Editing a minibinder against the biofilm growth-associated repressor

The target was the biofilm growth-associated repressor, with this sequence: MDDRRSTLFDQLGVVGKAFASPRRLELVDLLAQGERTVDALARTAGMGVTTVSAHLQVLKLANLVSTRREGTRVHYRLAGDDVAALYDALRTVGRERSADVGRALEAYLDVPGSQEVGLVTRSELTAALDEGSADVIDVRPVEEYLAGHVPGARSVPLEDLAAQVSDLHTRGPVIAYCRGAFCVLAHDAVRILAASGVEARRLEDGMLEWRTHGHPVAVGA

The binder started as: MLFNKIFVIYGDKALPIEMDKDYTKEEMKKIAKKVLKKLKKKGFKLDSMAIDEEDGQLILEVEKE

Predicted starting complex, target first:
């Protein structure tokens, strides 16, 4: 018990245990998109405010999130880009090594009877932006766009997409992106656009992978 | 440091247990052991414990056995 090696791995284990909750993984996934209040996290994750607050304290004690006070509101954020990278690595290992994770992801992204969604890589997205050959849209909520987005992307939140279809027809092919590989919003966007006759594909990953691979990030409008 | 709260976390649920006064860390650990003994009788086991000295609280994450 007093072994210095044992103490070292005990402390590293605290960090690992902070990630080892499905609910905390959901919170990290959302916080990778930008800072949030407890109330906002509770609404998006479908958890009670007290439960979200308790899970955030576990993350905070492990130094995986930090806080910023604004009046009576407390905003949570990931403690740094290294936390986002660790989360991305966990998803990658889970997707590659666990058939159960792969099946759950497929079931989450696929709607039975729906048309297959075309994918593009980050390299193809970058090329399309450089060439002006596609209208790149961010279908995340606007607050996530404002916190950081792909330079040159327009904010077209999924909930507003149907109202903007006529404008999108005039802009050429669409590439939609959202939070990352584990996010369904861009799949849904492509399906809406295809149903309206707009050529569309989605970025195969999203804003999480964009950040963790060191691509430029724009903030604000 | 002084402690006055225990959170018990189970999945989507958290139960705050507020103390009637401030306790030392060692006193709160003893109280937490009593809480865990009761939870064990109800079919729960401790998964992890975190000690928040800044806010004077213990966080007990439990799972159904």
């Amino acid at each position: 018990m007093d072994d210095r090696r044992s103490t070292l791995f005990d402390q590293l284990g605290v960090v690992g245990k902070a990630f080892a909750s499905p609910r905390r993984l959901e919170l990290v996934d959302l916080l990778a998109q930008g800072e949030r209040t407890v109330d906002a996290l509770a609404r998006t994750a479908g958890m009670g405010v007290t439960t979200v607050s308790a899970h955030l304290q576990v993350l905070k004690l492990a130094n995986l999130v930090s806080t910023r006070r604004e009046g009576t509101r407390v905003h949570y954020r990931l403690a740094g880009d290294d936390v986002a990278a660790l989360y991305d690595a966990l998803r990658t290992v889970g997707r590659e090594r666990s058939a159960d994770v792969g099946r759950a992801l497929e079931a989450y992204l696929d709607v039975p009877g729906s048309q297959e969604v075309g994918l593009v890589t980050r390299s193809e997205l970058t090329a399309a932006l450089d060439e002006g050959s596609a209208d790149v849209i961010d279908v995340r909520p606007v607050e996530e766009y404002l916190a950081g987005h792909v330079p040159g992307a327009r904010s077209v939140p999924l909930e507003d997409l149907a109202a903007q279809v006529s404008d999108l027809h005039t802009r050429g092919p669409v590439i939609a992106y959202c939070r990352g590989a584990f996010c369904v919003l861009a799949h849904d966007a492509v399906r809406i656009l295809a149903a309206s006759g707009v050529e569309a594909r989605r970025l195969e990953d999203g804003m999480l992978e964009w950040r963790t691979h060191g691509h430029p990030v724009a903030v604000g409008a | 440091m002084l402690f006055n709260k225990i959170f018990v976390i189970y999945g989507d649920k958290a139960l705050p247990i507020e103390m009637d006064k401030d306790y030392t860390k060692e006193e709160m650990k003893k109280i937490a052991k009593k809480v865990l003994k009761k939870l064990k009788k109800k079919g729960f086991k401790l998964d992890s414990m975190a000690i928040d000295e800044e806010d004077g609280q213990l966080i007990l994450e439990v799972e159904k056995e």

All structures and binding effects described here were computed, and none was measured.

The first variant, Asp47→Ser in the binder's third strand, was predicted to be neutral. The edit traded a negative charge for a small hydroxyl group, but neither version of the binder could be placed reliably on the target, so there were no contacts to compare. The starting design remained the parent.

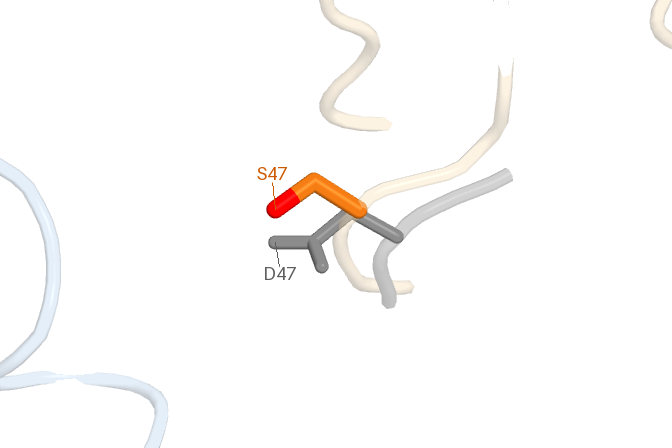
Binder Asp47→Ser with the old side chain in gray and the new one in orange; target residues are blue in these close-ups, though none is near enough to appear here. These views use one predicted model apiece and draw its polar contacts as dashes; the description keeps to bonds found in a majority of the models.

Ile9→Lys, Gly11→His and Ala14→His together scored below the parent. They put larger, polar side chains into the binder's first strand, its second strand and the loop between them. The binding mode stayed uncertain, so the predicted loss could not be traced to any contact or any one edit, and all three were dropped.

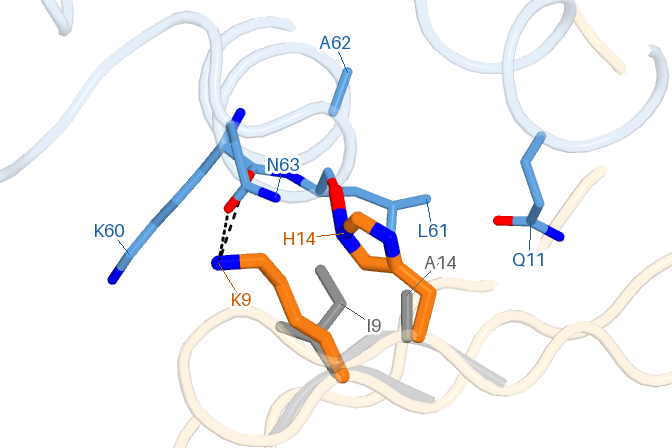
Binder Ala14→His and Ile9→Lys near target Gln11, Lys60, Leu61, Ala62 and Asn63, with the old binder superimposed on the new pose.

Asp52→Arg was computed to be unfavorable. It reversed a charge on the binder's third strand and lengthened the side chain considerably. With no trustworthy placement before or after, contacts offered no explanation, and Asp52 stayed.

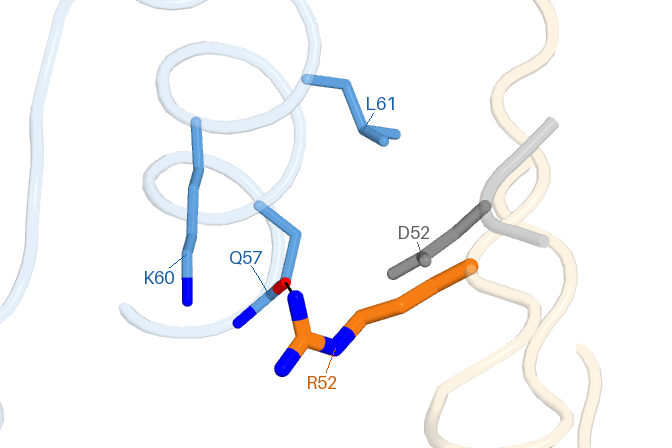
Binder Asp52→Arg with target Gln57, Lys60 and Leu61.

The next variant combined Phe7→Leu, Asp12→Asn and Glu61→Trp, and it underperformed the parent in silico. The binder gave up an aromatic ring on its first strand and negative charges in a loop and on its fourth strand. It still had no defined position on the target, which left the cause open. None of these edits was kept.

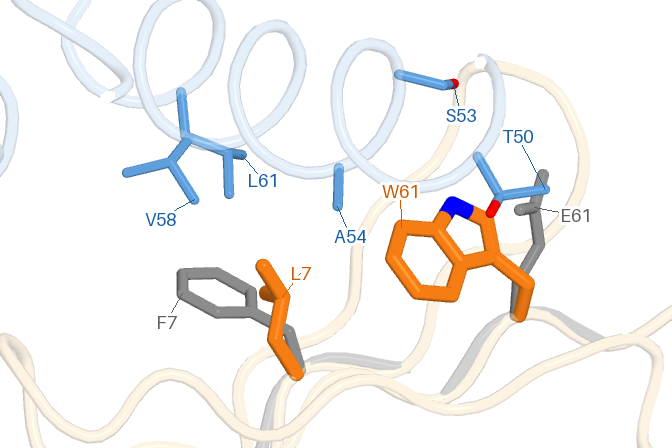
Binder Glu61→Trp and Phe7→Leu near target Thr50, Ser53, Ala54, Val58 and Leu61, with the old binder overlaid on the new pose.

Ala14→Lys, made on its own, gave a predicted loss. A long, positively charged side chain replaced a methyl group on the binder's second strand. Either bulk or charge could have been responsible, since the modelled complex was again too uncertain to read. The parent was unchanged.

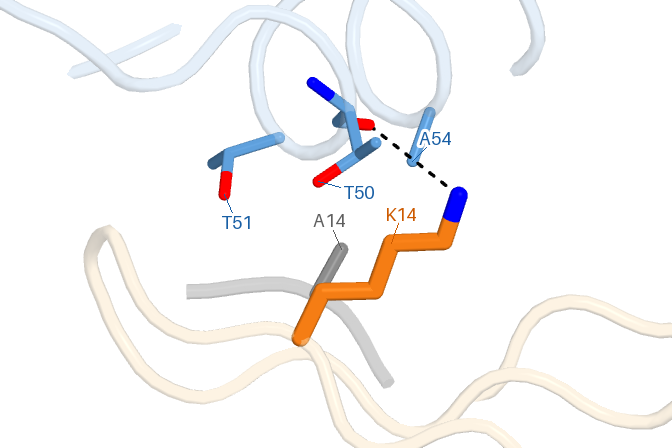
Binder Ala14→Lys beside target Thr50, Thr51 and Ala54.

A variant with Ser48→Glu, Ala50→Leu and Gln57→Ile was predicted to be beneficial, and the binder now settled into a recognizable site. On its third strand, Leu50 rested against target Val58 and Leu61, while Glu48 just reached target Lys17. On its fourth strand, Ile57 lay against the target's own Gln57. Leucine extends farther than alanine and can cover exposed hydrophobic side chains, and glutamate complements lysine in charge, so both were plausible contributors. Because the edits arrived together, none could take the credit. All three went into the new parent.

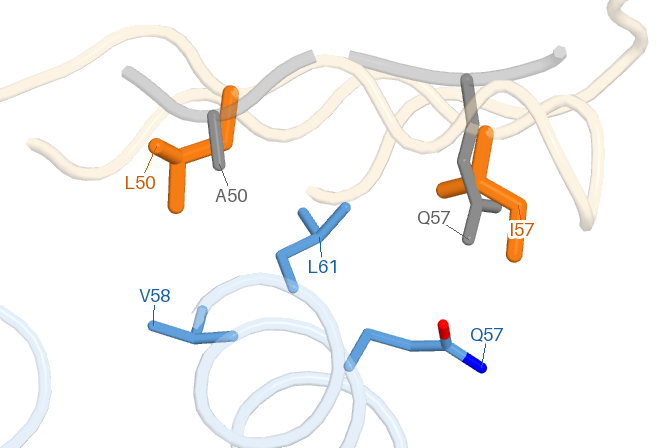
Binder Ala50→Leu and Gln57→Ile with target Gln57, Val58 and Leu61.

Lys13→Glu made no appreciable difference to the prediction. This position on the binder's second strand only grazed target Thr51 with either side chain, which probably explained why it tolerated a charge reversal. Nearby, binder Asp12 gained a salt bridge to target Arg23, but that brought no net benefit here. The parent kept Lys13.

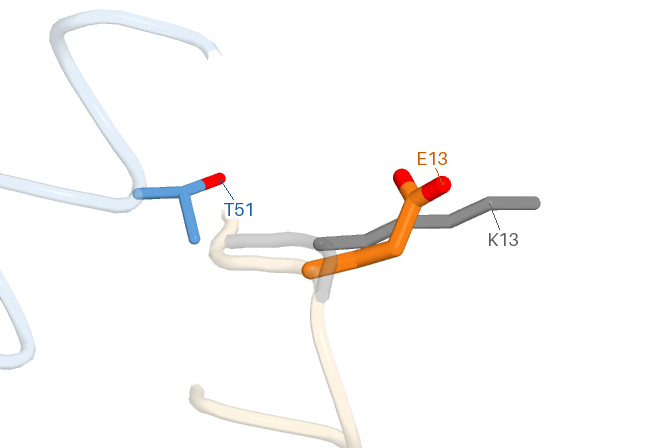
Binder Lys13→Glu next to target Thr51.

Pro16→Leu scored above the parent, even though contact at the edited position became lighter. The proline, on the binder's second strand, had sat against target Thr50, whereas the leucine only brushed it. The new contacts appeared on the neighboring first strand, where binder Phe7 met target Ser53 and binder Ile9 met target His55. Proline restricts the backbone and lacks the amide hydrogen used in strand pairing, so replacing it may have let the sheet seat more closely against the target's helix. Leu16 was carried forward.

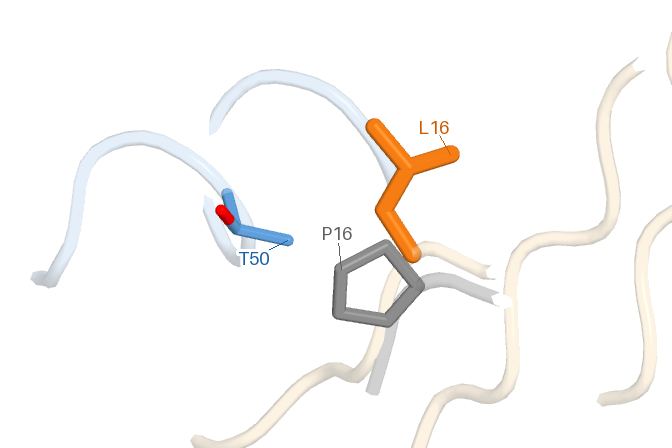
Binder Pro16→Leu next to target Thr50.

Val62→Leu, on the binder's fourth strand, was computed to be favorable. Neither side chain made lasting contact with the target, and the changes showed up in the loop after the first strand. Binder Asp12 formed a salt bridge with target Arg23 in place of simply lying against it. Backbone hydrogen bonds from binder Gly11 to target His55 and from binder Asp12 to target Thr51 were lost. The longer side chain may have adjusted the binder's internal packing, and with it the loop. The salt bridge was an incomplete explanation at best, since it had also appeared in the neutral Lys13→Glu variant. The Leu62 design became the parent.

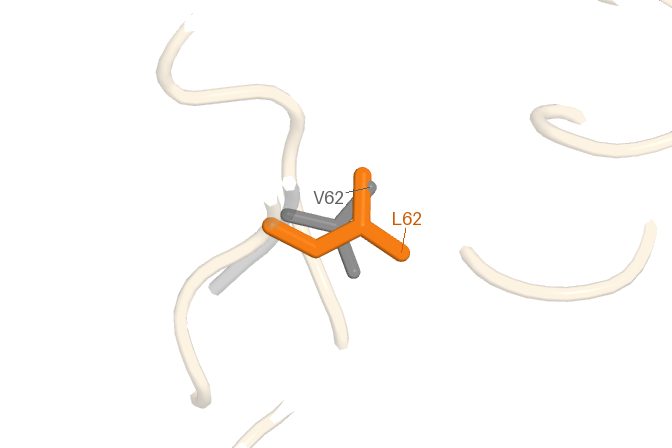
Binder Val62→Leu, with no target residue close enough to be shown.

Phe7→Trp was predicted to be strongly deleterious. The phenylalanine on the binder's first strand had covered target Ser53, Ala54 and Gln57, and the larger indole kept those contacts while also reaching target Thr50. Meanwhile the loop returned to its earlier arrangement: the backbone hydrogen bonds from binder Gly11 and Asp12 came back, and the salt bridge to target Arg23 disappeared. In this parent, making room for the larger ring may have disturbed the fit nearby, although these changes did not clearly account for so large a loss. Phe7 was retained.

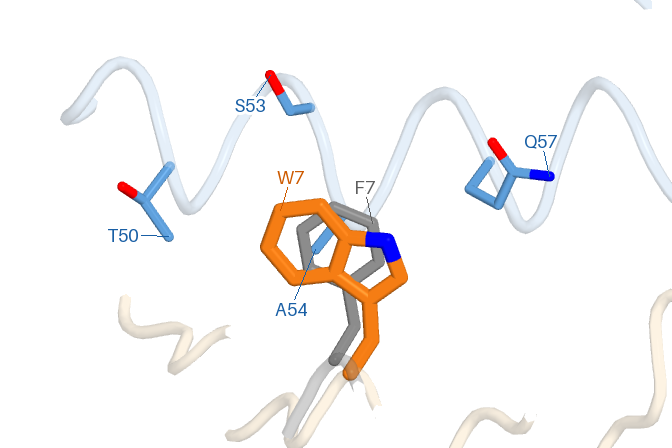
Binder Phe7→Trp with target Thr50, Ser53, Ala54 and Gln57.

Phe7→Arg paired with Ile57→Thr scored far below the parent, and the binder shifted on the target. Binder Arg7 left the patch that phenylalanine had covered and only skimmed target Thr50 and Thr51. Binder Thr57 lay against target Thr50, where the isoleucine had met target Gln57. Salt bridges broke across the interface, between binder Asp12 and target Arg23, binder Glu48 and target Lys17, and binder Asp55 and target Lys60. A flexible, charged arginine was probably a poor substitute for a flat ring on this site lined with basic residues, but its effect could not be separated from that of the threonine. Both edits were discarded.

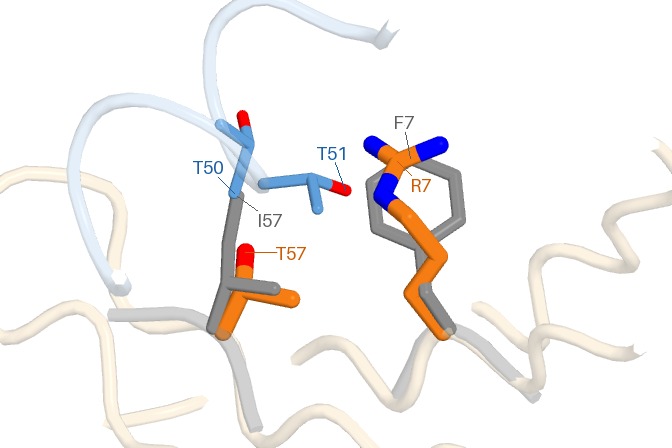
Binder Phe7→Arg and Ile57→Thr with target Thr50 and Thr51, the old binder superimposed on the new pose.

Combining Phe7→Met, Lys13→Leu and Ala14→Leu produced a large predicted loss, and the binder no longer had a dependable position. In the parent, binder Phe7 had covered target Ser53, Ala54 and Gln57, while binder Lys13 had been peripheral. Binder Ala14 had nestled against target Thr50 and Thr51, with a backbone hydrogen bond to Thr51. Such a close approach likely left little space for leucine, and methionine lacked the ring's broad, rigid face. Either could have mattered, and the parent stayed as it was.

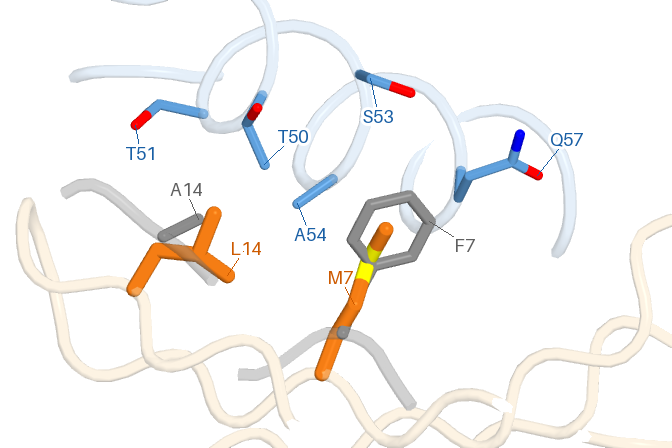
Binder Ala14→Leu and Phe7→Met with target Thr50, Thr51, Ser53, Ala54 and Gln57.

The variant carrying Ala14→Pro, Leu50→Phe and Ile57→Arg underperformed by a wide margin in silico, and it too lost any reliable placement. Each edit altered an existing contact: binder Ala14 with target Thr50 and Thr51, binder Leu50 with target Val58, and binder Ile57 with target Gln57. Proline could have distorted the strand where its backbone bonded to the target, phenylalanine could have been too bulky, and arginine added positive charge near a basic surface. The variant could not distinguish these possibilities and was set aside.

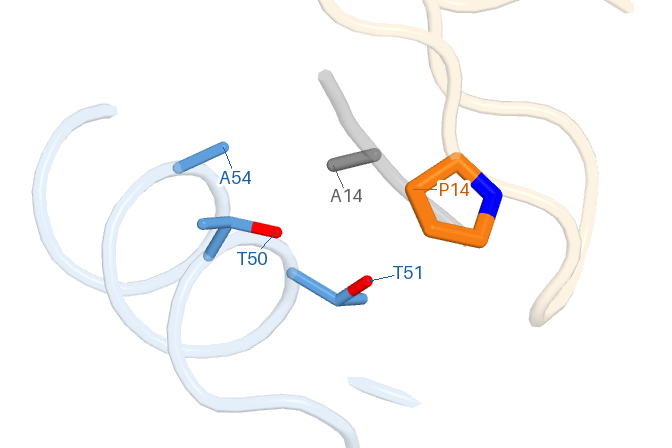
Binder Ala14→Pro beside target Thr50, Thr51 and Ala54.

Leu15→Glu with Ile57→Gln gave a predicted gain. Position 15, on the binder's second strand, made only glancing contact with target Thr50 before and after. The other edit restored the binder's original Gln57, which now hydrogen bonded to target Gln57 where isoleucine had merely rested against it. Hydrogen bonds from binder Asp52 and Asp55 to that same target residue were lost. An amide can both donate and accept hydrogen bonds, so glutamine may have been the better partner, though a contribution from Glu15 could not be excluded. Both edits were carried forward.

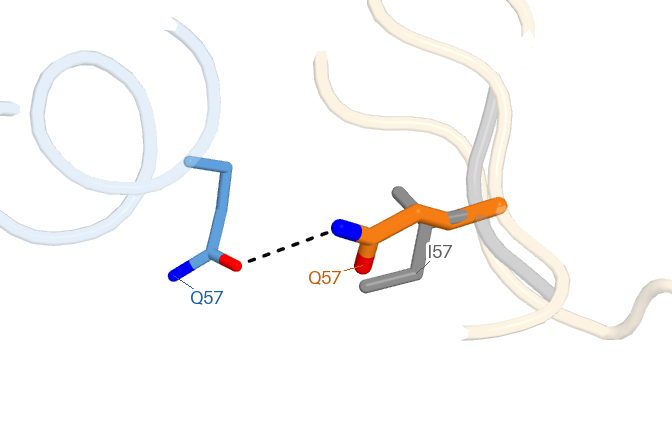
Binder Ile57→Gln with target Gln57.

Phe7→Trp, tried again on this parent, outperformed it in silico and was kept. The indole covered target Ser53, Ala54 and Gln57, as the phenylalanine had. This time it made no steady contact with target Thr50, and the salt bridge from binder Asp12 to target Arg23 survived. The only sequence differences from the earlier attempt were Glu15 and Gln57 in the binder, so one or both had changed how tryptophan was accommodated. They may have allowed the broader ring to lie on the same patch without disturbing its surroundings.

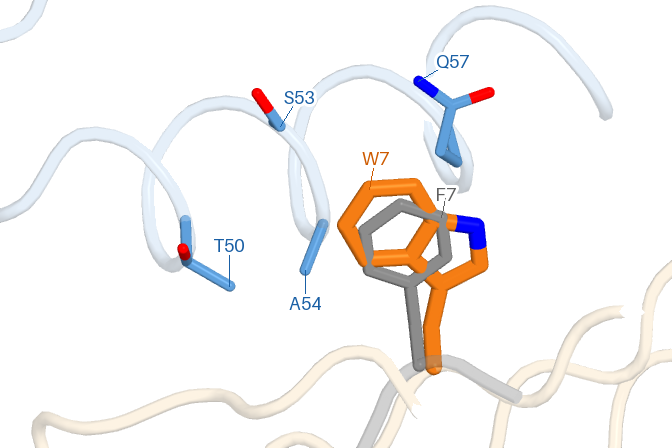
Binder Phe7→Trp in the Glu15 and Gln57 background, with target Thr50, Ser53, Ala54 and Gln57.

That variant was the best design overall, scoring far above the start and having a confidently predicted interface. It carried Phe7→Trp, Leu15→Glu, Pro16→Leu, Ser48→Glu, Ala50→Leu and Val62→Leu, and its sequence was: MLFNKIWVIYGDKAELIEMDKDYTKEEMKKIAKKVLKKLKKKGFKLDEMLIDEEDGQLILELEKE

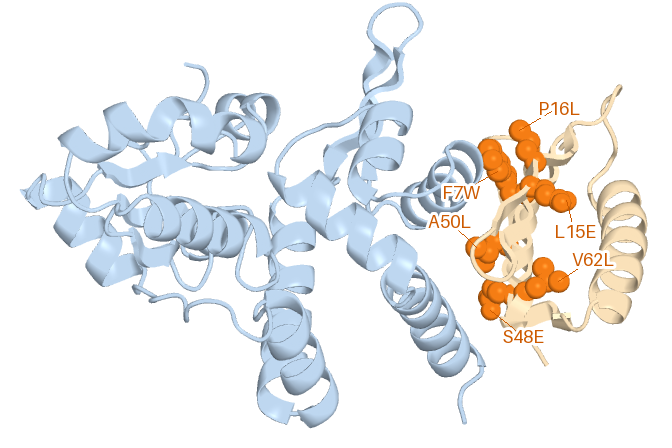
The whole final complex, with the target in pale blue, the binder in pale orange and the side chains that differ from the start as orange spheres.

For this target, the predictions favored a sheet laid across the helical surface from target Thr50 to Leu61, with a mostly hydrophobic center. That meant an aromatic ring at binder position 7 over target Ser53, Ala54 and Gln57, with tryptophan preferred only once Glu15 and Gln57 were in the binder. Aliphatic side chains surrounded it: binder Ile9 against target Ala54 and His55, binder Leu50 against target Val58 and Leu61, and binder Ile59 against target Gln57 and Val58. The small Ala14 let the binder's backbone hydrogen bond to target Thr51, and binder Gln57 supplied a polar partner for target Gln57.

Around that center, the favored design answered the target's basic residues with acids. Binder Asp12 paired with target Arg23, binder Glu48 with target Lys17, binder Asp55 with target Lys60, and binder Glu61 with target Arg24, while binder Asp52 lay against target Leu61. Leucines at binder positions 16 and 62 were also favored, apparently through indirect effects on the fit.

The predictions argued against proline at binder position 16, arginine at 52, replacing Ala14 with anything larger, and giving up the ring at 7, although the evidence on the last two came mostly from combined edits or uncertain placements. They also showed that an edit rejected in one parent could be worth retesting after its neighbors had changed.